The starting design is a nanobody, modelled with its CDR2 and CDR3 loops and part of its framework against a lysine- and leucine-rich helical surface of the gammaproteobacterial UPF0102 protein ENJ60_02580. Every structure and binding verdict here comes from computation rather than experiment. Numbering runs sequentially along each chain, not by an antibody scheme.

Target: MIKIKKKQTEKNNLFSLFKQKNNSRSLLGDNAENLAEDFLVRKKFKLIQANFRTKMGEIDRIMLDSRTLVFVEVRYRKNSQVSPIESVDIFKQRKLIKTAKLFLLKYPQYEHYPCRFDVVGLKDLNFSSIIWVKDAFQLEE

Starting nanobody: DVQLVESGGGLVQPGGSLRLSCAASESRFRYSVYAWYRQGPGEQRELVAVIFDDGSIDYADSVKGRFTISRDNAKNMVYLLMSNLRPEDTAVYYCNRIGYTPWGQGTQVTVSS

The two are predicted to dock like this:
Amino acid sequence: MIKIKKKQTEKNNLFSLFKQKNNSRSLLGDNAENLAEDFLVRKKFKLIQANFRTKMGEIDRIMLDSRTLVFVEVRYRKNSQVSPIESVDIFKQRKLIKTAKLFLLKYPQYEHYPCRFDVVGLKDLNFSSIIWVKDAFQLEE
Amino acid sequence: DVQLVESGGGLVQPGGSLRLSCAASESRFRYSVYAWYRQGPGEQRELVAVIFDDGSIDYADSVKGRFTISRDNAKNMVYLLMSNLRPEDTAVYYCNRIGYTPWGQGTQVTVSS
Repeated sequence: MIKIKKKQTEKNNLFSLFKQKNNSRSLLGDNAENLAEDFLVRKKFKLIQANFRTKMGEIDRIMLDSRTLVFVEVRYRKNSQVSPIESVDIFKQRKLIKTAKLFLLKYPQYEHYPCRFDVVGLKDLNFSSIIWVKDAFQLEE
Repeated sequence: DVQLVESGGGLVQPGGSLRLSCAASESRFRYSVYAWYRQGPGEQRELVAVIFDDGSIDYADSVKGRFTISRDNAKNMVYLLMSNLRPEDTAVYYCNRIGYTPWGQGTQVTVSS
């Protein structure tokens, strides 16, 4: 929406549009993460925490599948021919593992839960494009 | 079969320094992730510092720049060097490792004039 209300509104809307345009890929990434979360909630997962961020890395979603703690990496790659698991290389896996260990140290109530890492890949922002790789890699290597 | 023994606490004046030690009895020490926690009067236990098996480190914001965690894999020791101590650092300090449930006795640190 680019419109003054008058100049002040148009100025604010131009600033908002500029931010939206500059952040279009991050907004698509946020939408992909929300879609992946909604997909898993429909599978009866419970959300524990979104976007757990440390200087070691970030985990997109931390969820419960019954009594299993699931660390979820969401990969949105429009028109990608690379599978979601192939796009999470060993260096990214190591960052995710360290971040998960920090989560368990910060929240000791989950320390003894069975844990796994899942990768949810999307080619489009819809459920039918989801490729869900359960147990893609382990906390202990 | 893991035993963690904290030591090195004491009474110190504001601005002072103290080094805490954590002796670990385990064969997998060099592969394990260790952390220091603290619990102040009437407070919940909080994570203070983490040292990973590859030597990478993370700190709580409240102690960043003042505390240094380190490890000695030859001696199975984890250390917390605390500098520029403040009264709010007064707590019982605990060492623990990922995957280990029992807490030790801890070591008391009191920062007071």

The binder's Ala35, Tyr37, Leu47, Val50 and Ile98 gather around the target's Leu105. In CDR2, Phe52 lies against target Met56, Lys98 and Lys101, while Asp54 and Ser56 make polar contacts with that same Lys98. CDR3 hydrogen-bonds to target Glu111 and His112. Each variant mutates the incumbent, the best design so far, and is compared with it.

Do Phe52→Trp and Ser56→Leu tend to improve or spoil predicted binding? They tend to spoil it. The variant cannot be placed reliably on the target. Tryptophan may be too large for the space between target Met56, Lys98 and Lys101, and leucine cannot repeat the serine's hydrogen bond to Lys98. Either could be responsible.

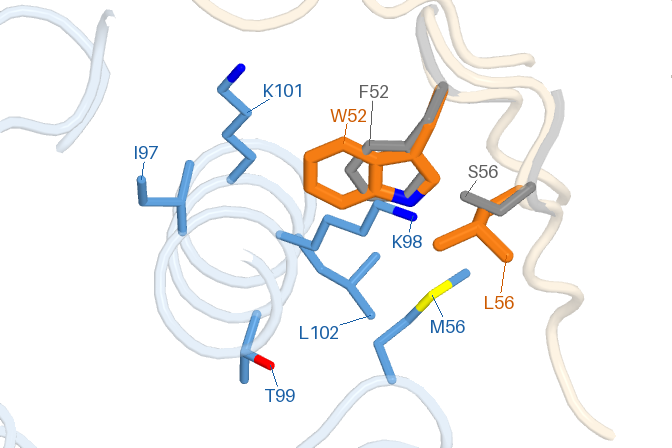
Phe52→Trp and Ser56→Leu overlaid on the earlier pose near target Met56, Lys98 and Lys101, with old side chains gray, new ones orange and target residues blue. Each close-up shows one of several predicted models, with close polar atoms joined by dashes; the text goes by what most predictions agree on, which may be fewer bonds.

Weaker or stronger: the binder with Asp54→Phe and Ile98→Leu? Weaker, in the prediction, with no dependable binding position. Phenylalanine cannot form the aspartate's salt bridge to target Lys98. The CDR3 mutation only reshapes a hydrophobic side chain that rested on target Lys101 and Leu105, so the missing charge is the likelier cause.

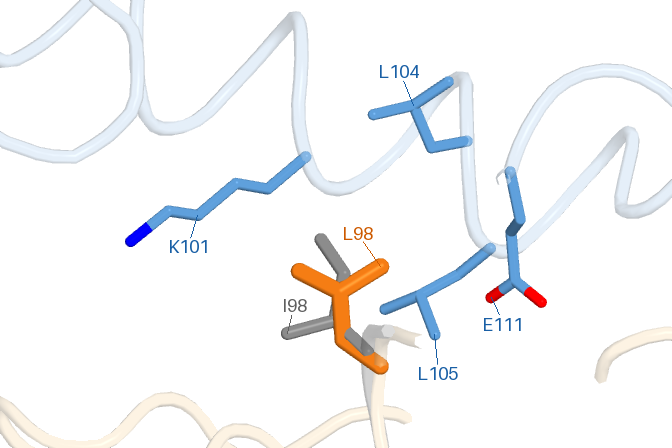
Ile98→Leu beside target Lys101, Leu104, Leu105 and Glu111.

Is the variant with Phe52→Thr and Ile57→Thr predicted to bind more strongly than the incumbent? No, more weakly, and its placement is uncertain. Ile57 only grazed target Lys55 and Met56, whereas the Phe52 ring spanned target Met56, Lys98 and Lys101. A small, polar threonine probably cannot cover that surface.

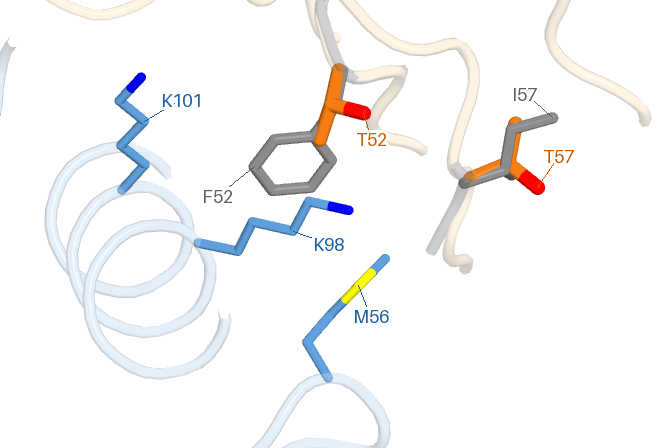
Phe52→Thr and Ile57→Thr overlaid on the earlier pose near target Met56, Lys98 and Lys101.

Is Thr101→Asn something I'd regret ordering, going by predicted binding? No, it improves greatly, and this variant becomes the incumbent. The CDR3 threonine hydrogen-bonded to target His112, yet the asparagine makes no lasting contact with the target. The contacts do not explain the gain, though they show that this hydrogen bond is dispensable.

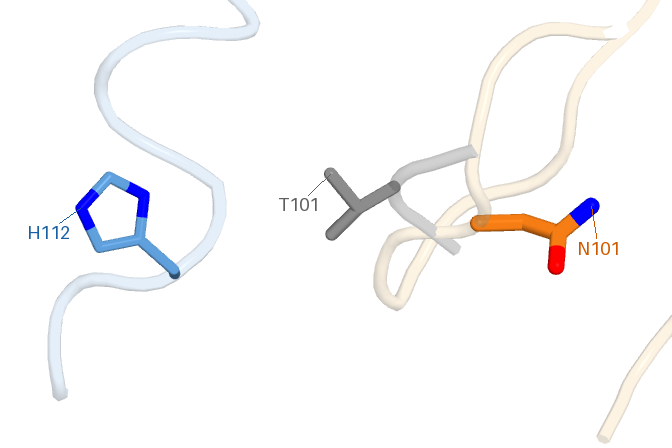
Thr101→Asn beside target His112.

Would Asp54→Ser with Ser56→Trp help or harm modelled binding? The pair harms it badly, leaving no trustworthy model of the complex. Both original CDR2 residues held target Lys98, one by a salt bridge and the other by a hydrogen bond. Removing the charge and adding a bulky ring nearby plausibly deprives that lysine of its partners.

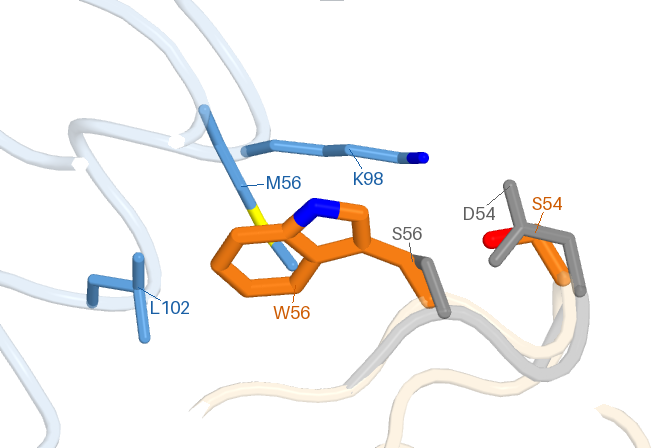
Asp54→Ser and Ser56→Trp overlaid on the earlier pose near target Met56, Lys98 and Leu102.

Does the binder come out weaker or stronger with Ser32→Tyr and Val33→Thr? Stronger, by prediction, so both CDR1 mutations are kept. Position 32 has no persistent target contact before or after, and position 33 still just brushes target Lys101 and Leu105. The gains over the incumbent lie elsewhere: binder Ala35 meets target Leu105, Ile98 reaches target Leu104, and the Ile57 backbone hydrogen-bonds to target Lys55. The pair may therefore act indirectly, by adjusting how the nanobody sits.

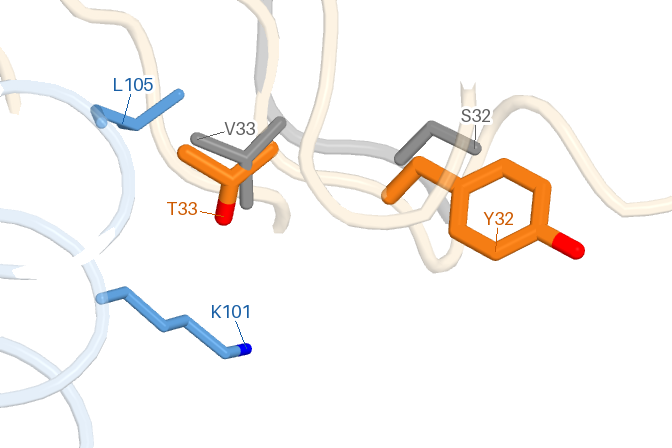
Ser32→Tyr and Val33→Thr with target Lys101 and Leu105.

Is a variant carrying Ala35→Pro and Gly99→Ser expected to outbind the incumbent? No, it is far weaker and finds no convincing position. Ala35 sat against target Leu105, while Gly99 only skimmed target Glu111. Proline may distort the strand beneath the leucine, and serine may restrict a CDR3 backbone that glycine left flexible. The two effects cannot be separated here.

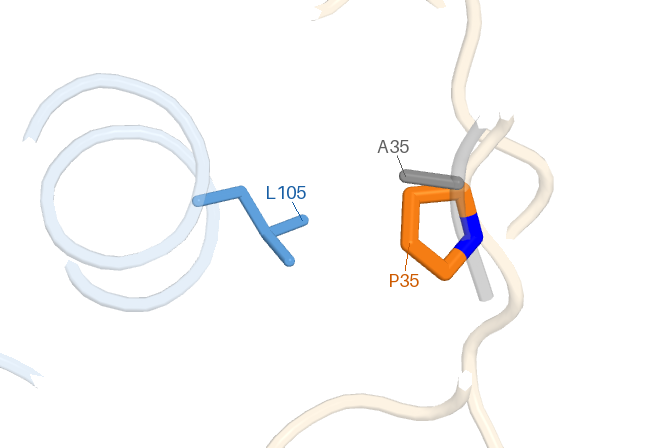
Ala35→Pro beside target Leu105.

Would I regret ordering Phe52→Pro with Asp58→Thr? Probably, since predicted binding falls sharply and the docking becomes unreliable. In the incumbent, Phe52 touches target Met56, Lys98, Lys101 and Leu102, and Asp58 also leans on Leu102. Proline removes the aromatic surface and constrains the CDR2 backbone, which makes it the more obvious suspect, although the threonine may contribute.

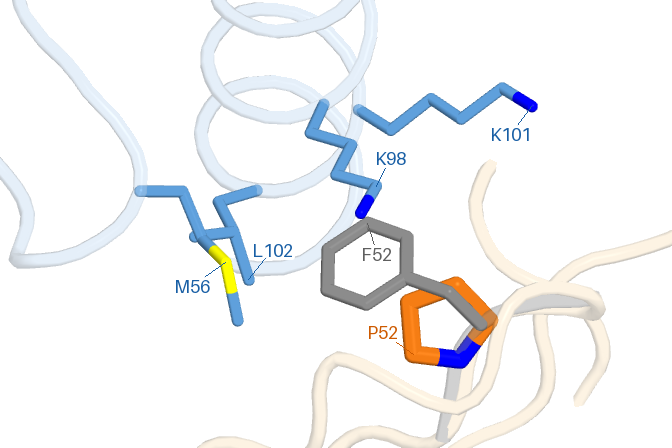
Phe52→Pro overlaid on the earlier pose near target Met56, Lys98, Lys101 and Leu102.

Do Thr33→Val and Ser56→Asp tend to raise or lower computed affinity? They tend to lower it. Locally the aspartate looks attractive, turning the serine's hydrogen bond with target Lys98 into a salt bridge and also touching target Met56. The restored valine grazes target Lys101 and Leu105 just as threonine did. These contacts leave the loss unexplained; reversing the earlier CDR1 mutation may cost more than the aspartate gains.

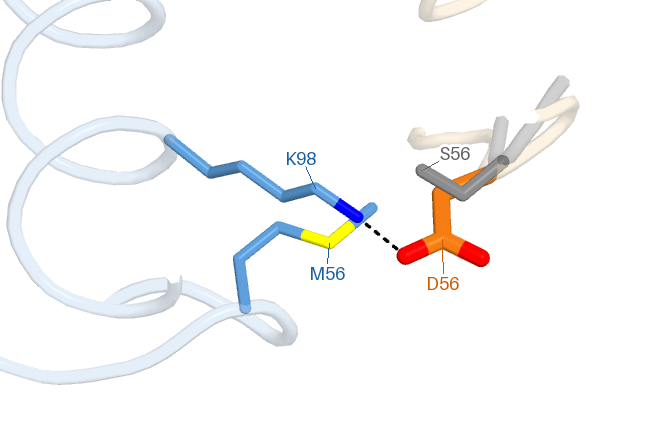
Ser56→Asp beside target Met56 and Lys98.

Weaker or stronger: the binder with Ala35→Tyr and Ile98→Leu? Much weaker, according to the model. Tyrosine still touches target Leu105, as alanine did. The new leucine keeps the isoleucine's contacts with target Lys101 and Leu105 but loses Leu104. A large ring in place of a methyl group may crowd this patch and nudge CDR3 aside.

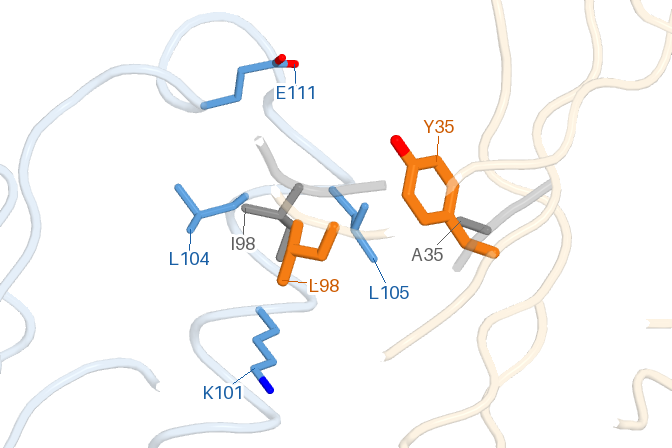
Ala35→Tyr and Ile98→Leu with target Lys101, Leu104, Leu105 and Glu111.

Is the Val50→Leu variant a stronger predicted binder than the incumbent? No, it is far weaker, and the model cannot settle on a position for it. Valine nestled against target Leu102 and Leu105. Leucine is also hydrophobic, but it is longer and branches farther from the backbone. So large a loss from this lone mutation suggests a snug site where shape matters as much as chemistry.

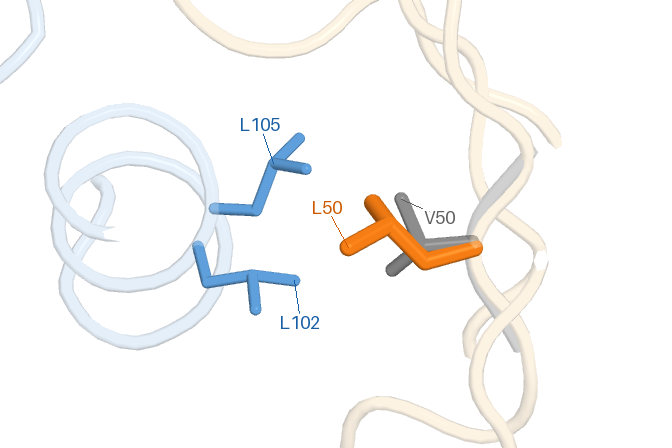
Val50→Leu overlaid on the earlier pose near target Leu102 and Leu105.

Is Ile98→Leu on its own something I'd regret ordering? Not really, as predicted binding is about the same, and the incumbent stays. Leucine preserves the contacts with target Lys101, Leu104 and Leu105 and adds Glu111, to no clear benefit. This tolerance points to Ala35→Tyr, and less directly to Asp54→Phe, as the damaging mutations in the earlier pairs that included it.

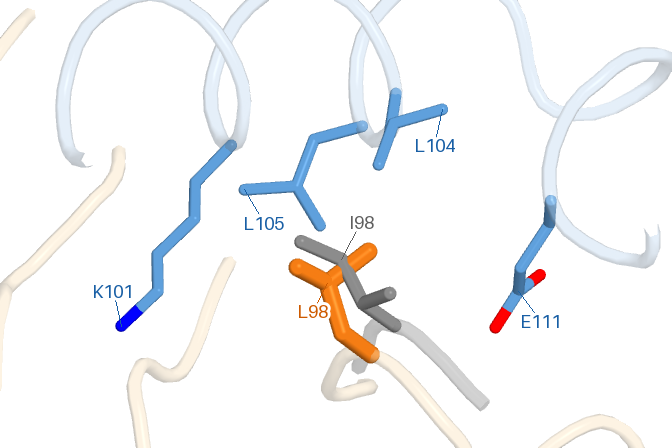
Ile98→Leu with target Lys101, Leu104, Leu105 and Glu111.

Do Phe52→Gln and Ile57→Tyr improve or spoil the predicted binding? They spoil it severely, and no credible placement emerges. Glutamine offers a flexible, polar side chain where a ring covered target Met56, Leu102 and the neighboring lysines. Ile57 bonded to target Lys55 through its backbone, which tyrosine could in principle also do. Losing the ring is the likelier problem, though the added bulk could matter too.

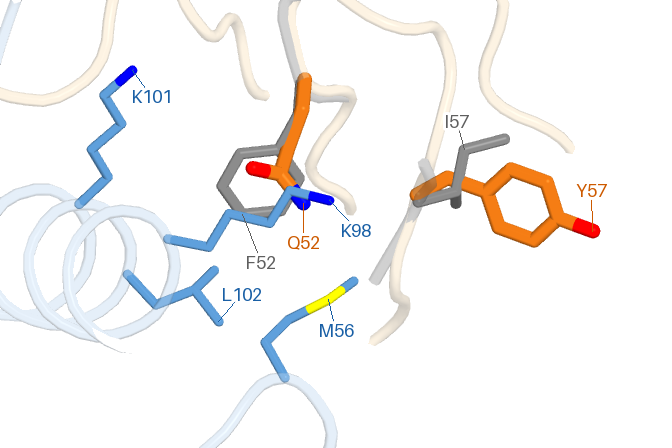
Phe52→Gln and Ile57→Tyr overlaid on the earlier pose near target Met56, Lys98, Lys101 and Leu102.

Is the binder weaker or stronger with Ser56→Asp and Asp58→Val? Stronger, as computed, and the variant takes over as incumbent. Asp56 again replaces a hydrogen bond with a salt bridge to target Lys98 and touches target Met56. Val58 keeps the contact with target Leu102 and adds Met56, both more natural neighbors for a hydrophobic group than for a carboxylate. Since Ser56→Asp also appeared in a weaker variant, its benefit may depend on Val58 or Thr33, or the valine may supply the gain.

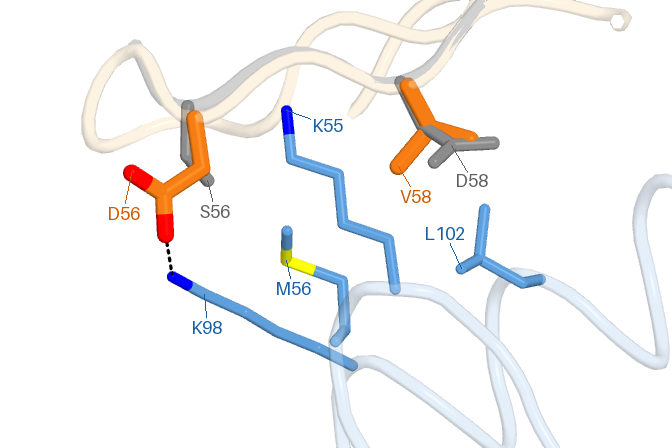
Ser56→Asp and Asp58→Val with target Lys55, Met56, Lys98 and Leu102.

Is the variant with Ile57→Thr and Ile98→Leu expected to bind better than the incumbent? No, about equally, so neither mutation is kept. Threonine retains the backbone hydrogen bond to target Lys55, and leucine still rests on target Lys101, Leu104 and Leu105. The binder's Gly99 gains a backbone hydrogen bond to target Glu111 without shifting the verdict. With threonine tolerated here, Phe52→Thr becomes the more likely cause of the earlier loss alongside Ile57→Thr.

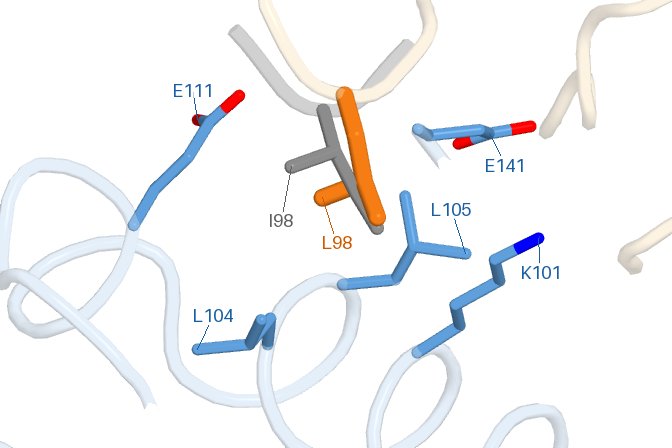
Ile98→Leu near target Lys101, Leu104, Leu105, Glu111 and Glu141.

Would I regret ordering Asp53→Glu with Asp54→Asn? Probably, because modelled binding gets much worse. Asp53 had no regular target contact; the longer glutamate forms a salt bridge with target Lys101 but also approaches the like charge of target Glu141. Neutral Asn54 gives up the salt bridge to target Lys98 and only brushes it, and the binder's Ile57 loses its backbone bond to target Lys55. The new charge pair apparently cannot offset these costs.

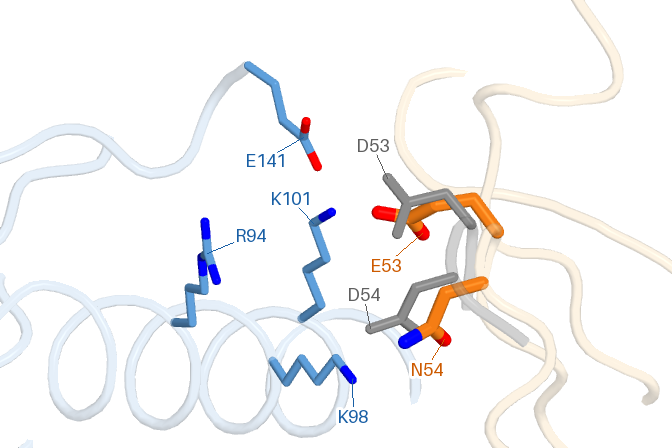
Asp53→Glu and Asp54→Asn with target Arg94, Lys98, Lys101 and Glu141.

The best design overall carries Ser32→Tyr, Val33→Thr, Ser56→Asp, Asp58→Val and Thr101→Asn. It is predicted to bind far better than the start, with a confidently modelled interface in which the binder's Arg28 also forms a salt bridge with target Glu141 and Tyr32 rests against that residue.

Final nanobody: DVQLVESGGGLVQPGGSLRLSCAASESRFRYYTYAWYRQGPGEQRELVAVIFDDGDIVYADSVKGRFTISRDNAKNMVYLLMSNLRPEDTAVYYCNRIGYNPWGQGTQVTVSS

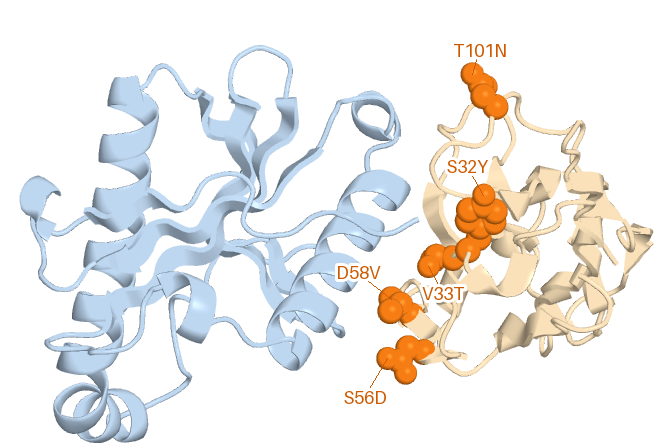
The final complex, with the target pale blue, the binder pale orange and the side chains that differ from the start as orange spheres.

For this target, the predictions favor a close hydrophobic fit around its Leu102 and Leu105. On the binder, that means a small Ala35, a compact Val50, and isoleucine or leucine at 98. The framework's Leu47 and Tyr37 complete the patch, the tyrosine hydrogen-bonding to the target's Leu105 backbone, though neither was varied.

In CDR2, the predictions favor Phe52 across target Met56, Leu102 and the nearby lysines, and Asp54 facing target Lys98. Every variant replacing either fared worse, although always with another mutation present. Asp56 with Val58 is favored as a pair, matching charge to the lysine and a hydrophobic group to the methionine and leucine. Binder position 57 contributes through its backbone and accepts isoleucine or threonine. Tyr32 with Thr33, and Asn101, are also favored, for reasons their own contacts do not settle.

The changes to avoid, on these predictions, are extra bulk at binder positions 35 and 50, loss of the ring at 52 or the charge at 54, and probably proline at 35 or 52 and an acid reaching toward target Glu141. A new hydrogen bond or salt bridge does not by itself ensure better predicted binding.